A minibinder at the strand edge of SecB

The starting design is a 68-residue minibinder that lies along a strand of the betaproteobacterial protein-export protein SecB and reaches onto the neighbouring helices. Every structure and binding effect described here is computed rather than measured.

Target sequence: MSDQQAVFSIEKIYVRDFSVEVPHAPQIYLEREAPAISVQIQTTATDVSEGVFEVVVTVTVTAKKEEKVFFLVEAAQAGIFQIKNVPEQEMEPVLAVGCPNILFPYVRETISDAVNRAGFPPVILAPVNFEALYQQRATEQAAATNAAPTSLQ

Starting design: GLRRTVARGLAELEALAARPEPPLVRPFIIDYDMTDGEPRVIFSQYMKTPADFAAAIRELRDWLEANQ

Folding the sequences together gives this model.
């Protein structure tokens, strides 16, 4: 049998897509009250070639008060990873937990810097426990599989 | 918001699935972090086959319909 060792290497880390918008400049800078912050995170992993994956963590930050947007920042933080000679059952957690954990500090800094460059106090992304989120989805999928079918609305 | 993020995820999967040679999208995870709540997973799929794409697209469409 082959004696190939598992390979995990980071080939490149880069910002795949990036936007900063302050749609109500300059009047918005006269507002005295702080906006509410909302954050959405999306992760994907796509095959580039055999054993080579692009993993992207996309973060969207919207700051608004009532109907008025203070700023909108979006960053897609990407990395190219070589993952070879890894058992298939371990591939999903590597791509869903390991790689996002590596990328997240980069996107945290990109977001913080962007908000500050837009003239607002920096938004520091809270830590994300990607392992816990991965386990949560696995638990919800197991419960759904064991549950009786429910009628659609 | 969350619904917008899910809709973007669905559109992305539909575009990938429509390619002549769709790539594998191993995990496709849509989750969010709330200021006053626990982060939670909205959708997670480990996709290896074209059937996995179809299942993921159906699930996201059903979610959007249920969460208007």
């Amino acid at each position: 049998m082959s004696d190939q060792q598992a390979v995990f290497s980071i080939e490149k880390i880069y910002v795949r897509d990036f936007s900063v918008e302050v749609p109500h400049a300059p009047q918005i800078y006269l507002e005295r009250e702080a906006p509410a912050i909302s954050v959405q995170i999306q992760t994907t992993a796509t095959d580039v070639s055999e054993g080579v994956f692009e993993v992207v963590v996309t973060v969207t930050v919207t700051a608004k008060k009532e109907e008025k947007v203070f700023f909108l920042v979006e960053a897609a933080q990407a990395g190219i990873f070589q993952i070879k000679n890894v058992p298939e059952q371990e591939m999903e957690p590597v791509l869903a937990v390991g790689c996002p954990n590596i990328l997240f500090p980069y996107v945290r800094e990109t977001i913080s810097d962007a908000v500050n460059r837009a003239g607002f106090p920096p938004v520091i992304l809270a830590p994300v426990n990607f392992e816990a989120l991965y386990q949560q989805r696995a638990t919800e999928q197991a419960a759904a599989t064991n549950a009786a079918p429910t009628s659609l609305q | 918001g969350l619904r917008r993020t899910v809709a973007r995820g669905l559109a992305e999967l539909e575009a990938l699935a429509a390619r002549p040679e769709p790539p594998l999208v191993r995990p496709f995870i849509i989750d969010y972090d709330m200021t006053d709540g626990e982060p939670r997973v909205i959708f997670s799929q480990y996709m290896k086959t074209p059937a996995d794409f179809a299942a993921a697209i159906r699930e996201l469409r059903d979610w959007l319909e249920a969460n208007q």

The binder's first helix faces the SecB sheet, where its Thr5 rests on target Gln40, its Arg8 forms a salt bridge with target Glu74, and its Glu12 hydrogen-bonds to target Gln42. On the helical side, binder Arg26 meets target Leu95, and binder Val41 meets target Leu133. Each mutant swaps binder residues in the baseline, the best design so far, and only improvements are carried forward.

1. The Arg8Glu mutant is predicted to bind worse than the baseline. Arg8 paired with target Glu74, whereas the mutant finds no reliable placement. Putting an acid opposite an acid probably turns attraction into repulsion.

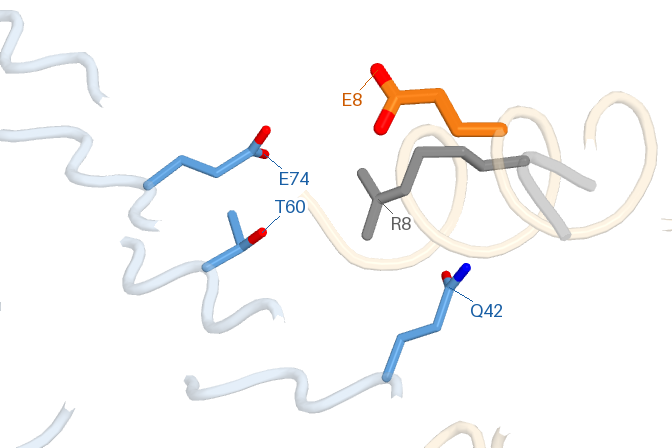
Arg8Glu, with the old side chain gray, the new one orange, and target Gln42, Thr60 and Glu74 blue. Only one of the repeated predictions is pictured each time, with dashes for its possible hydrogen bonds; some don't hold up in repeat predictions, and the text doesn't count them.

2. For Val41Ile, predicted binding moves neither up nor down. This second-strand position keeps its contact with target Leu133 and now reaches target Gln136, without evident benefit.

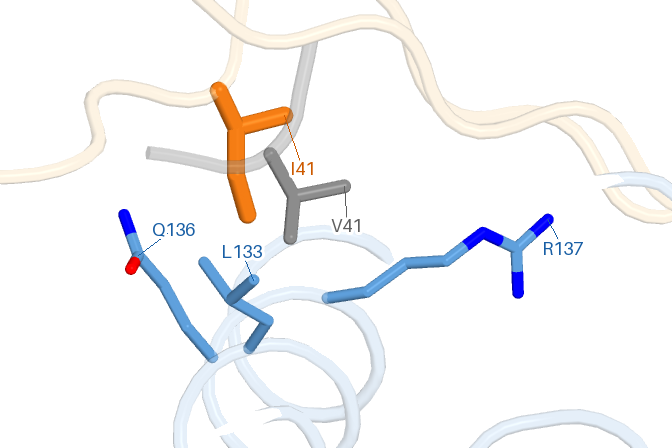
Val41Ile beside target Leu133, Gln136 and Arg137.

3. Upon Leu2Ala, the complex is expected to form about as readily. Both residues only graze target Gln40, so the leucine side chain seems dispensable at this stage. Binder Tyr32 and Pro39 gain contacts with target Ile41 and Leu133, respectively.

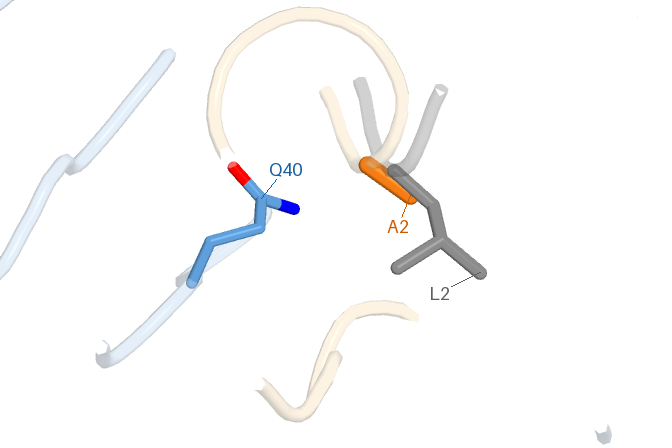
Leu2Ala beside target Gln40.

4. The modelled complex suggests that Leu24His tightens binding, and the swap is kept. The loop leucine only skimmed SecB, while histidine rests against target Asp47 and pairs with it backbone to backbone. Binder Arg4 also gains a salt bridge to target Glu74, and binder Met34 a backbone hydrogen bond to target Val39, suggesting better seating overall.

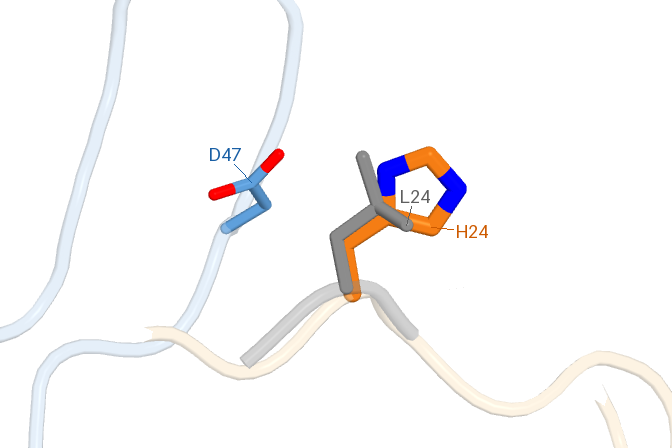
Leu24His beside target Asp47.

5. The Glu12Gly/Asp31Tyr mutant is predicted to bind about as well as the baseline. Glycine gives up the hydrogen bond to target Gln42. Tyrosine retains the backbone bond to target Ile41 and adds packing against target Ile41, Phe130 and Leu133. The swaps may offset each other, or both may matter little.

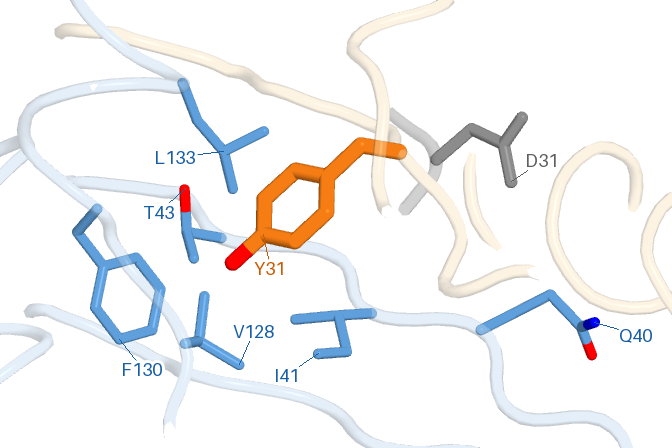
Asp31Tyr among target Ile41, Phe130 and Leu133.

6. Computed binding after Glu59Lys is weaker, and the binder's placement becomes uncertain. In the baseline this second-helix glutamate merely brushes target Leu152, which does not explain the loss. It paired with target Arg137 in the starting design, however, so lysine may meet an unfavourable positive charge.

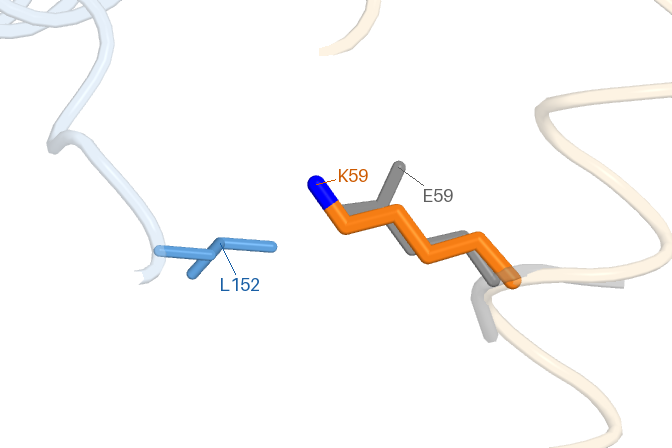
Glu59Lys beside target Leu152.

7. For Phe28Gln, the result is a predicted gain in binding, making it the new baseline. Phenylalanine lay against target Gln42 and Thr44, whereas glutamine makes a backbone hydrogen bond with target Thr43. Binder Ile29 and Asp31 lose their backbone bonds to target Thr43 and Ile41. This exchange suggests that the binder's first strand slips into a more favourable register along the SecB strand.

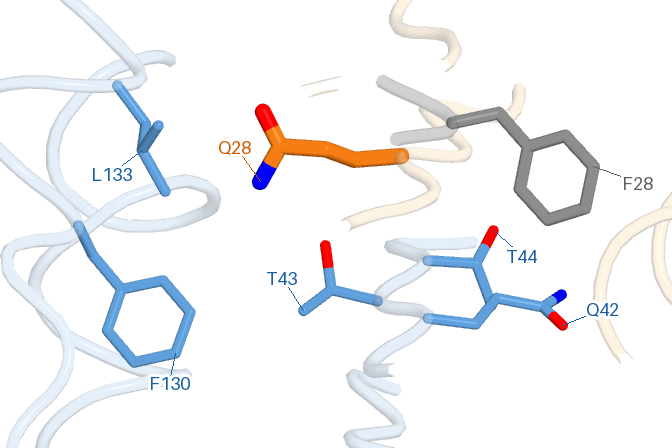
Phe28Gln beside target Gln42, Thr43 and Thr44.

8. With Glu12Lys, predicted binding goes down. The hydrogen bond to target Gln42 fades to a glancing contact, and binder Leu2 and Tyr46 lose interactions with target Gln40 and Glu92. A positive charge one helical turn from binder Arg8 may unsettle this face.

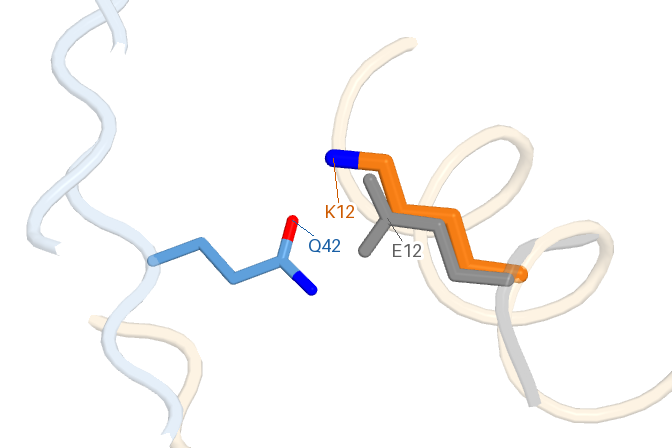
Glu12Lys beside target Gln42.

9. Upon Arg8Gln, the complex is expected to form far less readily, and no dependable binding geometry emerges. Arginine both lay against target Glu74 and balanced its charge. Because a neutral replacement also fails, losing the salt bridge appears costly even without repulsion.

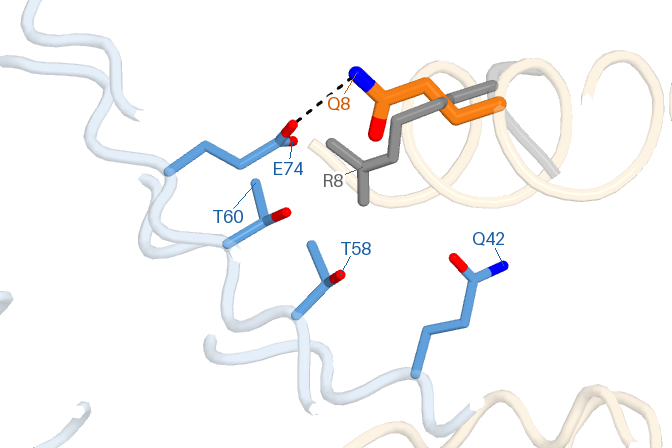
Arg8Gln among target Gln42, Thr58, Thr60 and Glu74.

10. Modelling suggests that Leu2Phe loosens binding greatly. In this baseline Leu2 sits against target Gln40 and hydrogen-bonds to it through the backbone, but the mutant cannot be placed with confidence. Since alanine was tolerated earlier, the ring's bulk is a plausible cause.

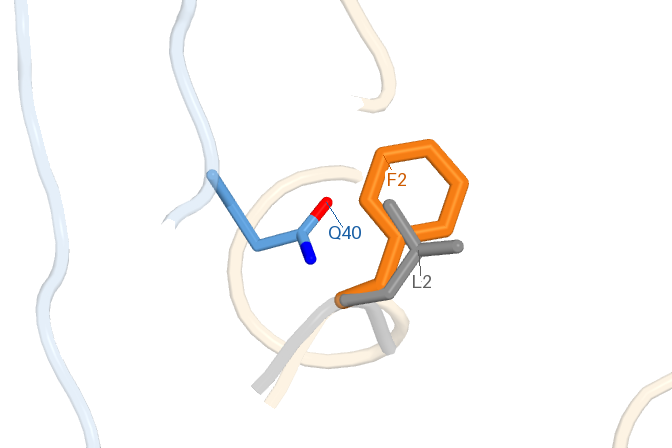
Leu2Phe beside target Gln40.

11. The Glu12Asp mutant is predicted to bind about as well as the baseline. The shorter acid scarcely reaches target Gln42 and loses the hydrogen bond. That bond therefore seems dispensable, and lysine's penalty more likely reflects its charge or length.

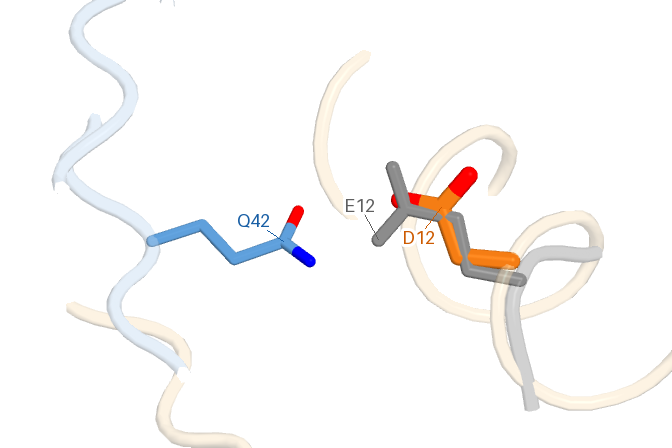
Glu12Asp beside target Gln42.

12. Computed binding after Arg26Phe is stronger, and the swap joins the baseline. Arginine formed salt bridges with target Asp47 and Glu92. Phenylalanine forfeits these but keeps the backbone bond to target Ala45 and lies against target Glu92, Leu95 and Ala96. The ring probably suits this partly nonpolar surface between strand and helix better than a charged group does.

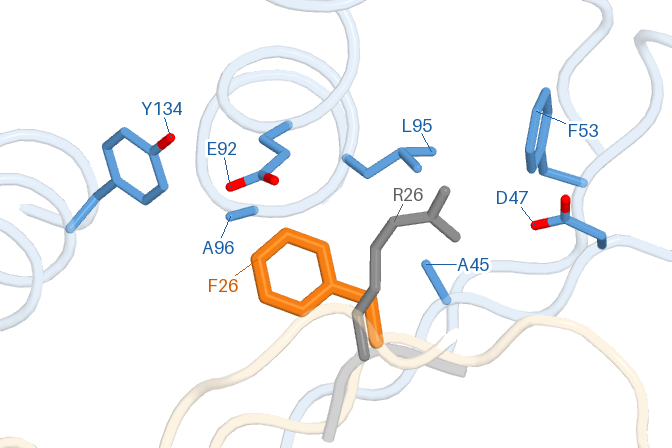
Arg26Phe among target Ala45, Asp47, Glu92, Leu95 and Ala96.

13. Val41Ile, examined on the present baseline, gives a predicted gain in binding and is kept. Valine now contacts target Leu133 and Arg137, and isoleucine's extra carbon adds target Gln136. The same added contact brought nothing earlier, so its value may depend on how the intervening swaps seated the binder.

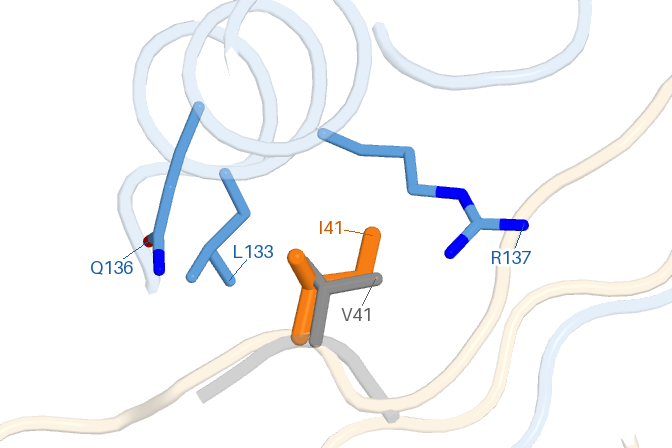
Val41Ile beside target Leu133, Gln136 and Arg137.

14. With Gly9Ala/Pro27Val, predicted binding goes up, and both swaps are carried forward. Their own contacts stay marginal, around target Gln42 to Thr44, and explain little. Elsewhere, binder Arg4 regains a salt bridge to target Glu74 that was lost with Arg26Phe, and binder Phe26 reaches target Thr43. Alanine generally favours helices and valine strands, so the fold may be steadier, but neither swap can be credited alone.

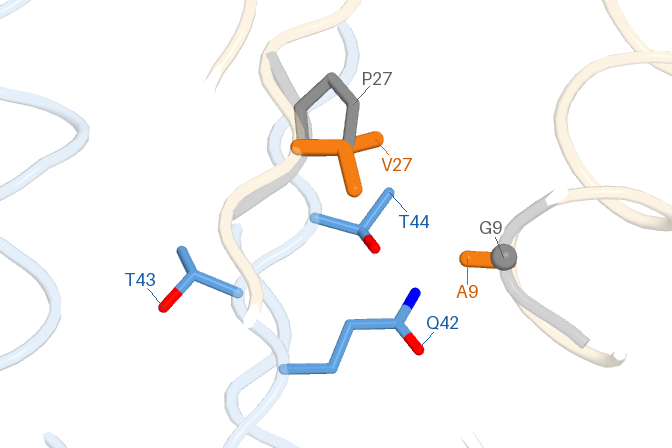
Gly9Ala/Pro27Val beside target Gln42, Thr43 and Thr44.

15. Upon Thr5Val, the complex is expected to form about as readily. Valine, similar in shape, stays against target Gln40 and also meets target Thr60. The threonine hydroxyl appears unnecessary.

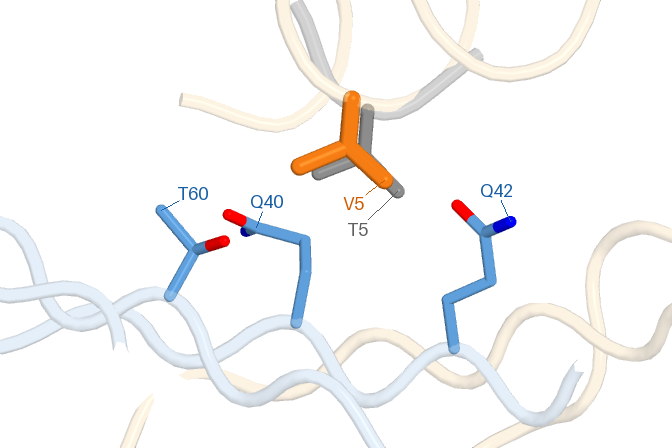
Thr5Val among target Gln40, Gln42 and Thr60.

16. The modelled complex suggests that Thr5Tyr/Phe43Val loosens binding greatly. Tyrosine extends the contact with target Gln40 to target Gln42 and Thr60, and hydrogen-bonds to the backbone of target Thr58. Binder position 43 hardly meets target Arg137 in either form. Meanwhile, binder Leu2 loses its packing and binder Arg4 its salt bridge. Tyrosine may displace the helix, or losing phenylalanine may weaken the binder's fold, but the two cannot be separated.

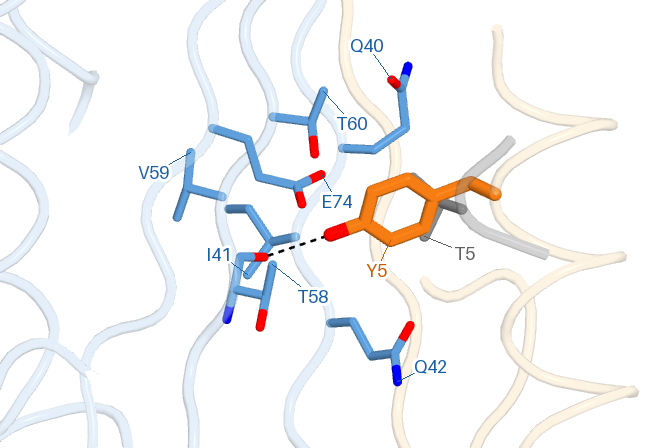
Thr5Tyr among target Gln40, Gln42, Thr58 and Thr60.

17. The Leu2Phe mutant, made on the present baseline, is predicted to bind worse. Like leucine, the ring rests on target Gln40, and the binder's first strand even gains contacts. These do not account for the loss, though it agrees with the earlier intolerance of phenylalanine here.

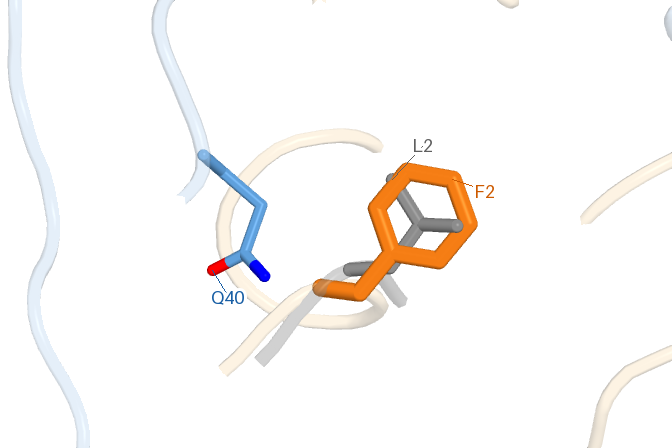
Leu2Phe beside target Gln40.

The best design carries Gly9Ala/Leu24His/Arg26Phe/Pro27Val/Phe28Gln/Val41Ile. It is predicted to bind far better than the start, with a confidently modelled interface.

Final design: GLRRTVARALAELEALAARPEPPHVFVQIIDYDMTDGEPRIIFSQYMKTPADFAAAIRELRDWLEANQ

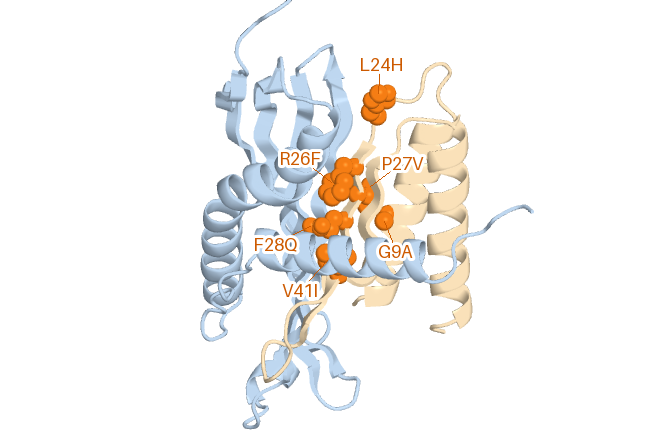
The final complex, with SecB pale blue, the binder pale orange, and side chains that differ from the start as orange spheres.

The predictions favour a binder that extends the SecB sheet. Binder His24, Phe26, Gln28, Ile30, Tyr32 and Met34 pair through their backbones with target Asp47, Ala45, Thr43, Ile41, Val39 and Ile37, respectively. Along this binder segment, histidine is preferred to leucine at 24 and glutamine to phenylalanine at 28, while valine at 27 is favoured jointly with alanine at helix position 9. Nonpolar side chains suit the target's helices, with binder Phe26 against target Leu95 and Ala96, and binder Ile41 against target Leu133. Over the sheet, the binder should keep Arg8 opposite target Glu74, whereas its position 5 accepts threonine or valine and its position 12 either acid. The predictions disfavour replacing binder Arg8, placing lysine at binder position 12 or 59, placing phenylalanine at its position 2, and combining Thr5Tyr with Phe43Val.